Design review of a nanobody against phosphohistidine phosphatase

The starting design is a nanobody (VHH) that has no reliably modelled position on its target, a phosphohistidine phosphatase from Gammaproteobacteria. Every structure and binding effect here is computed, not measured.

Target sequence: MLTQPGNRRKLLLIRHAKSSWKFPQLHDHDRPLNRRGERDSLTMARHLAEQDEALDVIFSSTAIRALDFAQLLSEFSGVSLVPDLSFYTFDADELLELLRNLPDSALRVAIVGHNPAITRVVNQLTRAALTNVPTAGIVAIDCMMESWGEIGESAENSQMAWYYTPKILRHAR

Starting design: QVQLQESGGGLVQPGGSLRLSCAASGSISGIRSMGWYRQPPGKQREWVATITNRGITFYADSVKGRFAISRDNAKNTVYLQMNDLKPEDTAVYYCNAAKRGSQSWGQGTQVTVSS

Folding the sequences together gives this model.
């Protein structure tokens, strides 16, 4: 079945889960999740699976705190995980350029990455004025574009569809 | 439970080709993607290629342009065509299938590229 909306895309921007600072000898890339990060990862992975967004792929930073969360997102949703060192970036312009180079055949894509890049790109695409996407937060963005290459060209071709965090889910229960 | 059976590994000279197969059986309804990982000697397992249930393919940079993943839905089988093989491609290759809430792995098939 061909999707009718070749110009309707979905982008999920996801911040890695909370990491530990108990191992100062580790490089930043290698810092593991802490216990809260492990619990939040399970909570958010279940929630994403319940949304049933029909994602084509999850791309993730290779940083351990991102990749371990992305693995759970992948397992619960049954969606392929593609680790990619390029997404280990804190720079919003770099992240935006990576988004523009996403394969156009993938219409529904999730990215697990880092602040401040995640928060700044969310604000640029949705005009949401968020001060911070917290760890394990997931922002879903509807993108009206025929190619990922159009992303960020106009704030009017993308808008927030939903936004959940571990804190929001605890209060909704 | 999904059972996965890999085949097609072997010894090949640099520049040669191999085709790996992965047949899926059991509870195969709901598989959303299948793919290949590899574990080179003394290294961690690394992702190689994925094909989704919609036929979208993804490749690691190290194999892009040389490897091609495909699927035969009638046989519930995924293939990895490996061309222009290099000694660095030497590894145990594992098939993976993902469905909501679970992942399944094959036993692995050895690929050795020897000069």
């Amino acid at each position: 079945m061909l999707t009718q909306p070749g110009n309707r895309r979905k982008l999920l921007l996801i911040r890695h889960a909370k990491s530990s600072w108990k191992f100062p000898q580790l490089h930043d890339h290698d810092r593991p999740l802490n216990r809260r990060g492990e619990r939040d990862s399970l909570t958010m992975a279940r929630h994403l699976a319940e949304q049933d967004e029909a994602l084509d792929v999850i791309f993730s930073s290779t940083a351990i705190r991102a990749l371990d969360f992305a693995q759970l997102l992948s397992e619960f949703s049954g969606v392929s995980l593609v680790p990619d060192l390029s997404f280990y970036t804190f720079d919003a312009d770099e992240l935006l350029e990576l988004l523009r180079n996403l394969p156009d055949s993938a219409l529904r894509v999730a990215i697990v990455g880092h602040n401040p890049a995640i928060t700044r790109v969310v604000n640029q695409l949705t005009r949401a004025a968020l001060t911070n996407v917290p760890t394990a937060g997931i922002v879903a963005i509807d993108c009206m574009m025929e190619s990922w290459g159009e992303i960020g060209e106009s704030a009017e071709n993308s808008q927030m569809a939903w936004y959940y965090t571990p804190k929001i889910l605890r209060h909704a229960r | 439970q999904v059972q996965l059976q890999e085949s097609g590994g072997g010894l090949v000279q640099p520049g040669g080709s191999l085709r790996l197969s992965c047949a899926a059986s059991g509870s195969i309804s709901g598989i959303r993607s299948m793919g290949w990982y590899r574990q080179p000697p003394g290294k961690q397992r690394e992702w190689v290629a994925t094909i989704t249930n919609r036929g979208i393919t993804f490749y690691a940079d190290s194999v892009k342009g040389r490897f091609a993943i495909s699927r035969d839905n009638a046989k519930n089988t995924v293939y990895l065509q490996m061309n222009d093989l290099k000694p660095e491609d030497t590894a145990v290759y594992y098939c993976n299938a993902a469905k909501r809430g679970s992942q399944s792995w094959g036993q692995g098939t050895q690929v050795t590229v020897s000069s």

Residues are numbered sequentially along each chain, without an antibody scheme. Each edit is made to the working design, the best binder so far, and judged against it.

The first design changes glutamine 103 to glutamate in CDR3, and it ranks lower. The edit adds a negative charge, but neither version has a dependable placement, so contacts cannot explain the result.

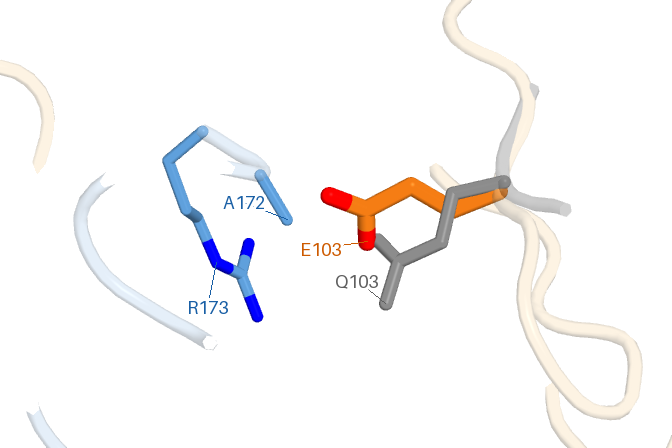
Glutamine 103 to glutamate near target Ala172 and Arg173, with the old binder overlaid on the new pose (old side chain gray, new orange, target blue). Throughout, dashed lines are the polar contacts of just the one model drawn; the description keeps to bonds found in a majority of the models.

Changing arginine 54 to leucine in CDR2 also ranks lower. A positive charge gives way to a hydrophobic side chain, and the binder's position remains uncertain.

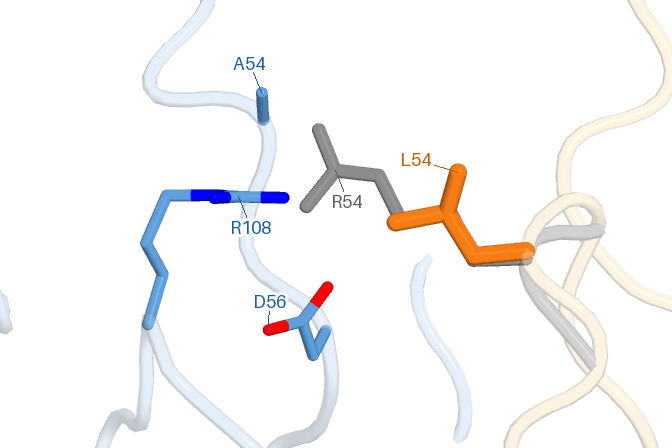
Arginine 54 to leucine, beside target Ala54, Asp56 and Arg108.

The edit of isoleucine 56 to leucine in CDR2 is predicted to bind better and is kept. The binder now takes a defined position, with its Leu56 against target Asp56, Ser105 and Ala106. The two side chains are isomers, so the gain probably reflects shape: leucine branches farther from the backbone, which may suit these target loops.

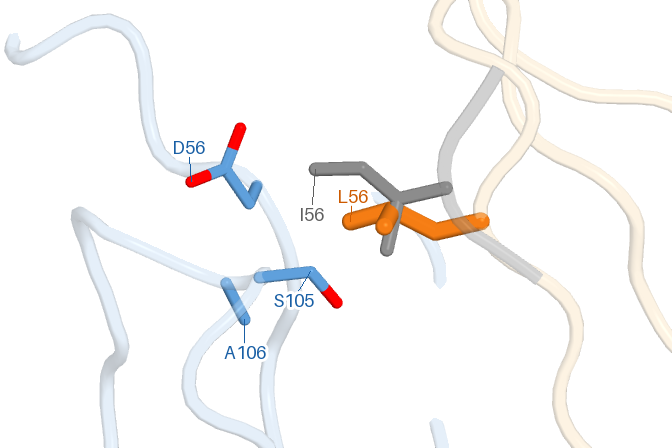
Isoleucine 56 to leucine, with target Asp56, Ser105 and Ala106.

Changing arginine 54 to phenylalanine ranks far lower. In the working design, Arg54 forms a salt bridge with target Asp56. An uncharged ring cannot replace that pairing, which may be why the placement becomes uncertain.

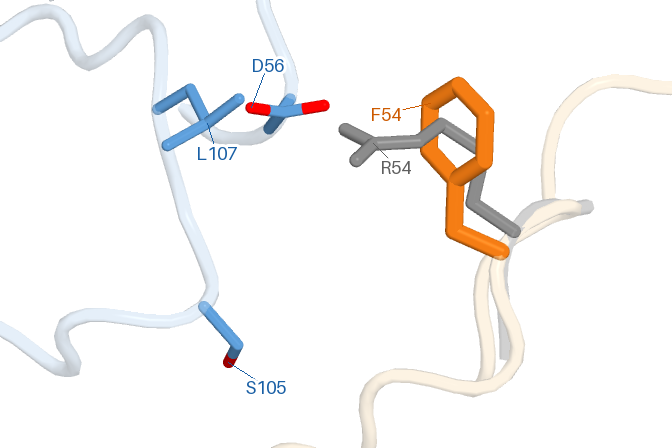
Arginine 54 to phenylalanine, overlaid on the earlier pose near target Asp56, Ser105 and Leu107.

With serine 33 to leucine in CDR1, predicted binding is much weaker. The binder's Ser33 hydrogen-bonds to target Ser80. Leucine lacks the hydroxyl and may be too bulky here, and no dependable complex emerges.

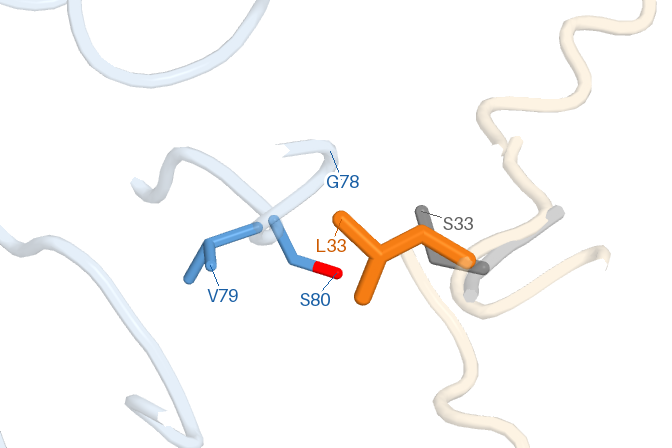
Serine 33 to leucine, overlaid on the earlier pose near target Gly78, Val79 and Ser80.

Next door, arginine 32 to glutamine ranks far lower. The binder's Arg32 forms a salt bridge with target Asp52, hydrogen-bonds to the Ser77 backbone and rests on Gly78. Glutamine can hydrogen-bond, yet the placement is lost, suggesting that charge or reach matters.

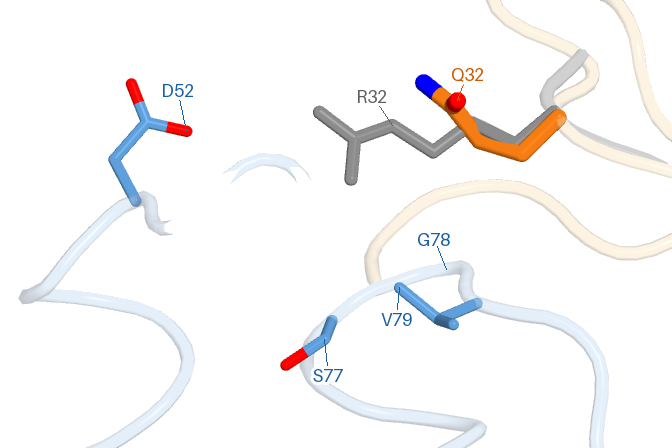
Arginine 32 to glutamine, with target Asp52, Ser77, Gly78 and Val79.

A design pairing phenylalanine 58 to tyrosine in CDR2 with glycine 101 to phenylalanine in CDR3 is predicted to bind much worse. The binder's Phe58 lies on the hydrophobic target strand residues Val57, Phe59 and Val82, while its Gly101 makes backbone hydrogen bonds with target Glu75 and Phe76. Burying a hydroxyl could be costly, or the new ring could disturb CDR3. The variant has no settled position, and neither edit can be singled out.

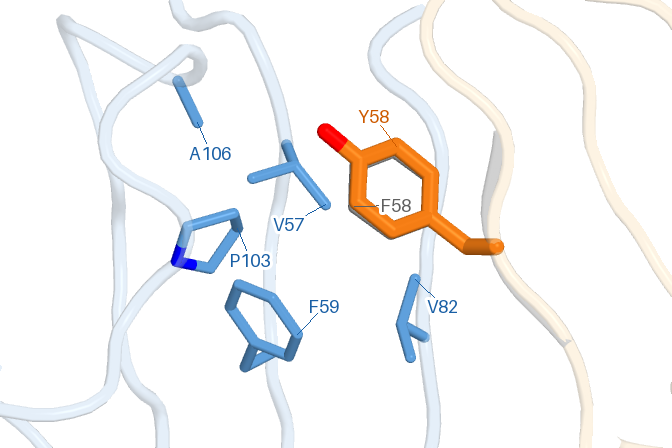
Phenylalanine 58 to tyrosine, overlaid on the earlier pose near target Val57, Phe59 and Val82.

Combining threonine 50 to asparagine in CDR2 with alanine 98 to methionine in CDR3 ranks far higher, and both edits carry forward. The binder's Asn50 keeps threonine's contact with target Ser80 and adds a hydrogen bond to it. Where Ala98 only grazes target Gly78, the longer Met98 lies against Gly78 and Val79. Both plausibly improve the fit to the same target loop, though their shares cannot be separated.

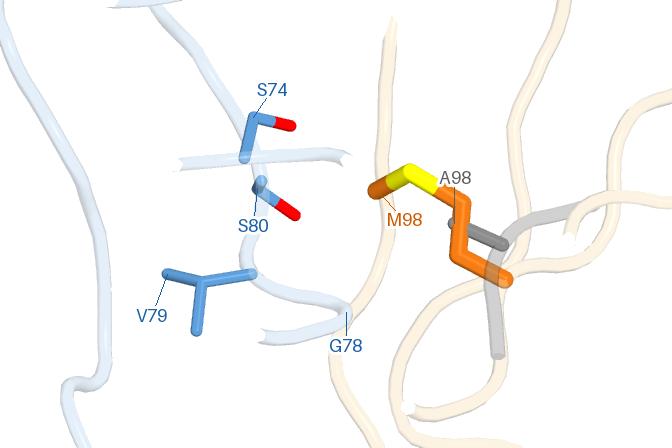
Alanine 98 to methionine, with target Ser74, Gly78, Val79 and Ser80.

Leucine 56 to phenylalanine, together with arginine 100 to lysine in CDR3, ranks far lower. The binder's Leu56 sits against target Asp56, Ser105 and Ala106, and its Arg100 hydrogen-bonds to the backbone of target Ala49. A rigid ring may fit poorly, or lysine may miss the bond that arginine makes. Either could account for the unreliable placement.

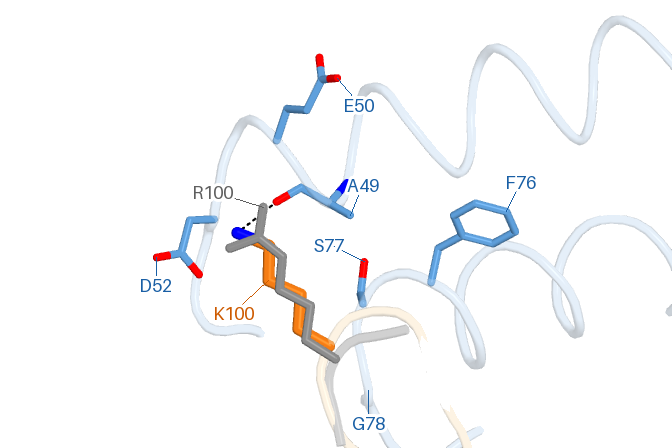
Arginine 100 to lysine, near target Ala49, Glu50, Asp52 and Phe76.

With serine 33 to threonine, the binder is predicted to bind more tightly and becomes the working design. Where serine bonds only to target Ser80, Thr33 hydrogen-bonds to the target backbone at Gly78 and Ser80 and presses against Ser80. Unlike leucine, threonine keeps the hydroxyl and adds just a methyl group, which seems to suit this close approach.

Other contacts shift too. The binder's Arg100 gains packing against target Ala49 and a salt bridge with Asp52. Meanwhile its Phe58 leaves target Phe59, its Met98 leaves target Val79, and its Gly101 loses the backbone bond to target Glu75.

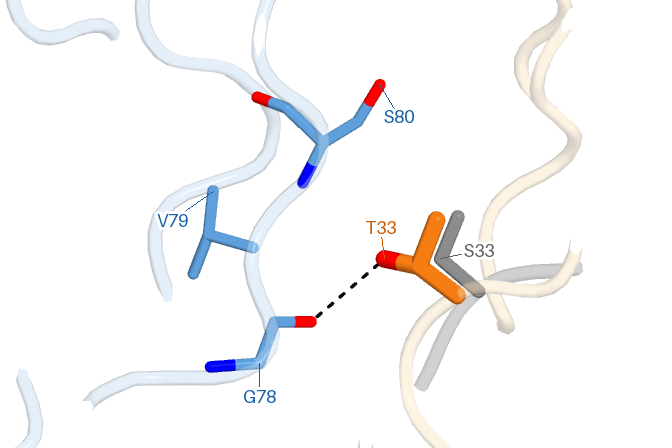
Serine 33 to threonine, with target Gly78, Val79 and Ser80.

Changing arginine 32 to leucine and arginine 54 to serine ranks far lower. The edits remove their salt bridges to target Asp52 and Asp56 at once, a likely reason the binder no longer settles in one place.

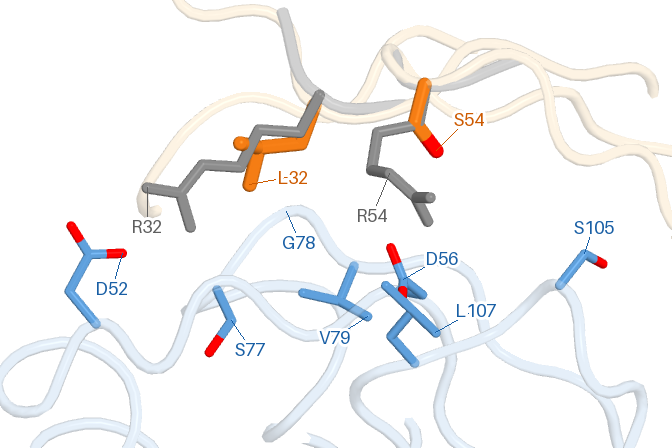
Arginine 32 to leucine and arginine 54 to serine, overlaid on the earlier pose near target Asp52, Asp56 and Ser77.

The single edit of arginine 32 to aspartate is predicted to bind much more weakly. A short, negative side chain replaces the partner of target Asp52, and the placement becomes doubtful. Repulsion may contribute, but neutral glutamine also fares badly, so losing arginine's contacts may be enough.

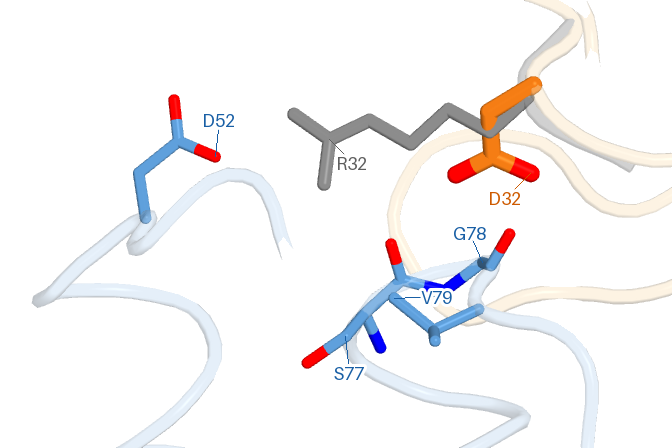
Arginine 32 to aspartate, overlaid on the earlier pose near target Asp52, Ser77 and Gly78.

Changing leucine 56 to serine ranks far lower. Small, polar serine probably cannot fill leucine's space against target Asp56, Ser105 and Ala106, and the complex is poorly defined.

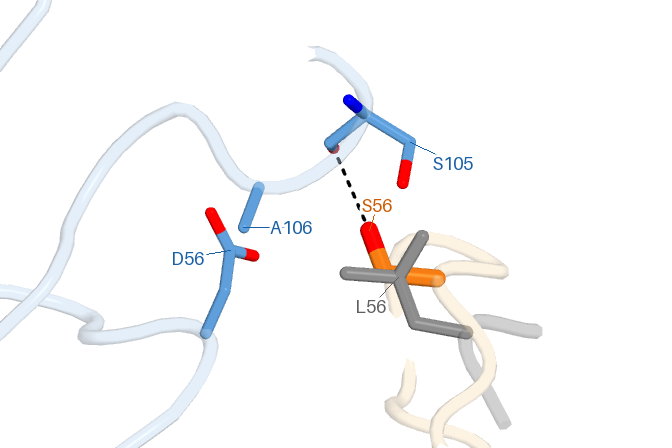
Leucine 56 to serine, with target Asp56, Ser105 and Ala106.

In CDR3, lysine 99 to serine with glycine 101 to tryptophan ranks higher, and both edits are kept. Binder position 99 only brushes the target before and after. The binder's Trp101 retains the backbone bond with target Phe76 and lays its broad ring against the helical residues Arg46, Ala49, Glu50 and Phe76. That added surface is a plausible explanation, although no design isolates it. Position 101 evidently has room for a ring, so bulk alone is unlikely to explain the earlier result involving phenylalanine there.

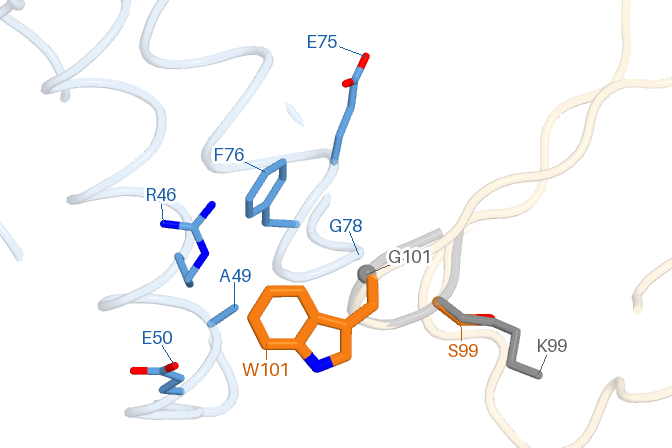
Glycine 101 to tryptophan and lysine 99 to serine, with target Arg46, Ala49, Glu50, Glu75 and Phe76.

Pairing leucine 56 to valine with methionine 98 to isoleucine is predicted to bind far worse. Both new side chains branch next to the backbone and have less reach, so they may miss the target loops at Ser105 and Gly78 respectively. The variant has no reliable position, and either edit could be responsible.

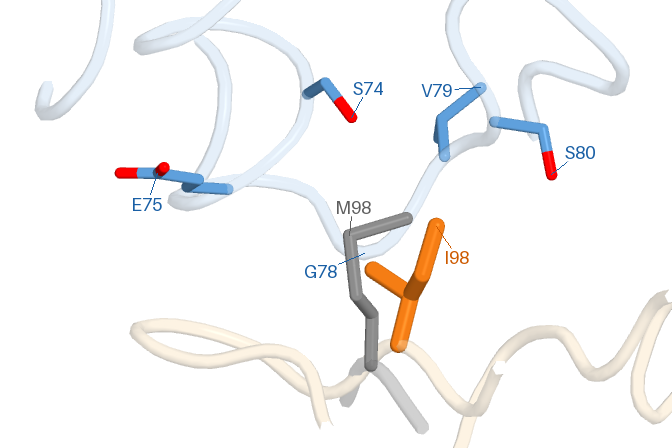
Methionine 98 to isoleucine, near target Ser74, Glu75, Gly78 and Val79.

Changing arginine 100 to tyrosine ranks far lower. The binder's Arg100 lies against target Ala49 and Asp52, bonding to the backbone of the first and pairing with the charge of the second. Tyrosine cannot form that salt bridge, which may explain the lost placement.

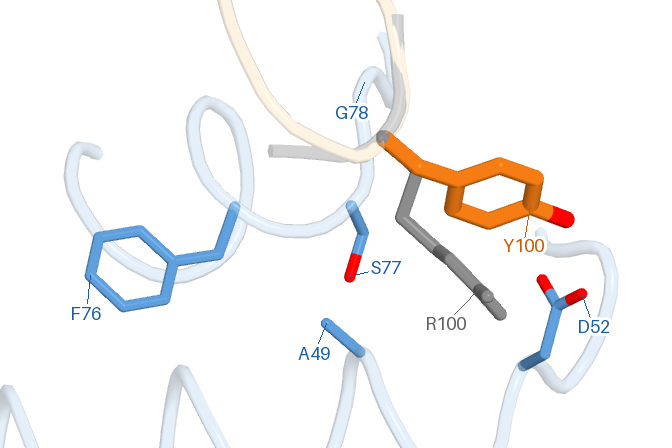
Arginine 100 to tyrosine, overlaid on the earlier pose near target Ala49, Asp52 and Phe76.

With leucine 56 to histidine, predicted binding is much worse. Histidine could in principle bond to target Asp56, but no clear complex results. As with serine, a polar group seems a poor substitute for leucine's nonpolar fit.

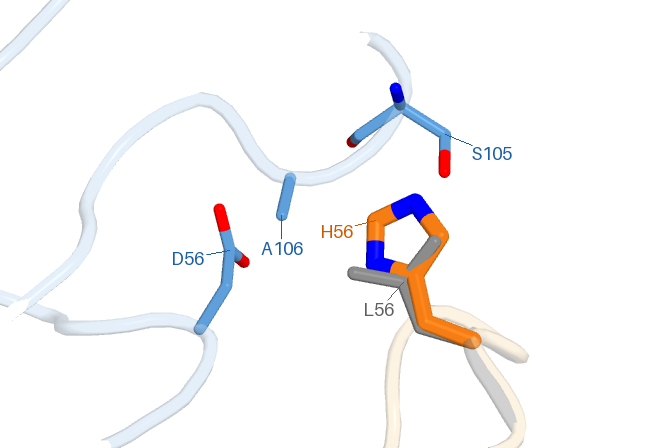
Leucine 56 to histidine, overlaid on the earlier pose near target Asp56, Ser105 and Ala106.

The best design overall carries Thr33, Asn50, Leu56, Met98, Ser99 and Trp101. It ranks far higher than the start, and its interface is predicted with confidence.

Final design: QVQLQESGGGLVQPGGSLRLSCAASGSISGIRTMGWYRQPPGKQREWVANITNRGLTFYADSVKGRFAISRDNAKNTVYLQMNDLKPEDTAVYYCNAMSRWSQSWGQGTQVTVSS

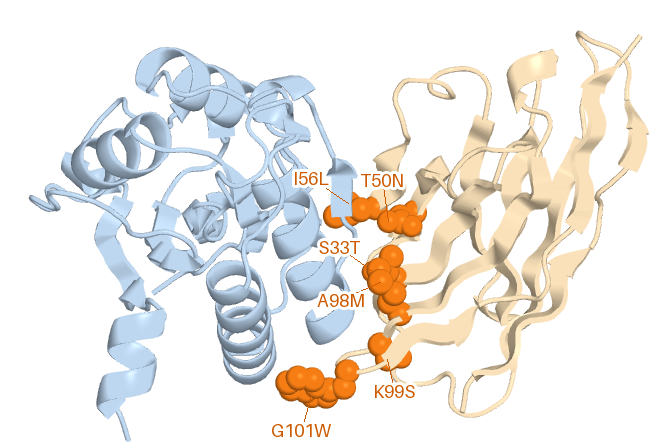
The whole final complex, with the target pale blue, the binder pale orange and side chains that differ from the start as orange spheres.

The predictions favor a binder that meets the target's aspartates with arginines: Arg32 and Arg100 for Asp52, and Arg54 for Asp56. Along the target loop from Gly78 to Ser80, they favor a small hydrogen-bonding threonine at binder position 33, plus the combination of polar Asn50 and long Met98. Leucine is the preferred shape at binder position 56. Aromatic side chains cover the flanks, with Phe58 on target Val57 and Val82, framework Trp47 on target Val82 and Pro83, and Trp101, introduced alongside Ser99, on the target helices. The binder's Gln103 adds a hydrogen bond to target Glu75.

The predictions disfavor replacing any of the three arginines, putting a bulky hydrophobic residue at binder position 33, or using a polar or beta-branched one at 56. Tyrosine at 58, isoleucine at 98, lysine at 100 and phenylalanine at 56 or 101 appear only in paired edits, so the case against each is less certain.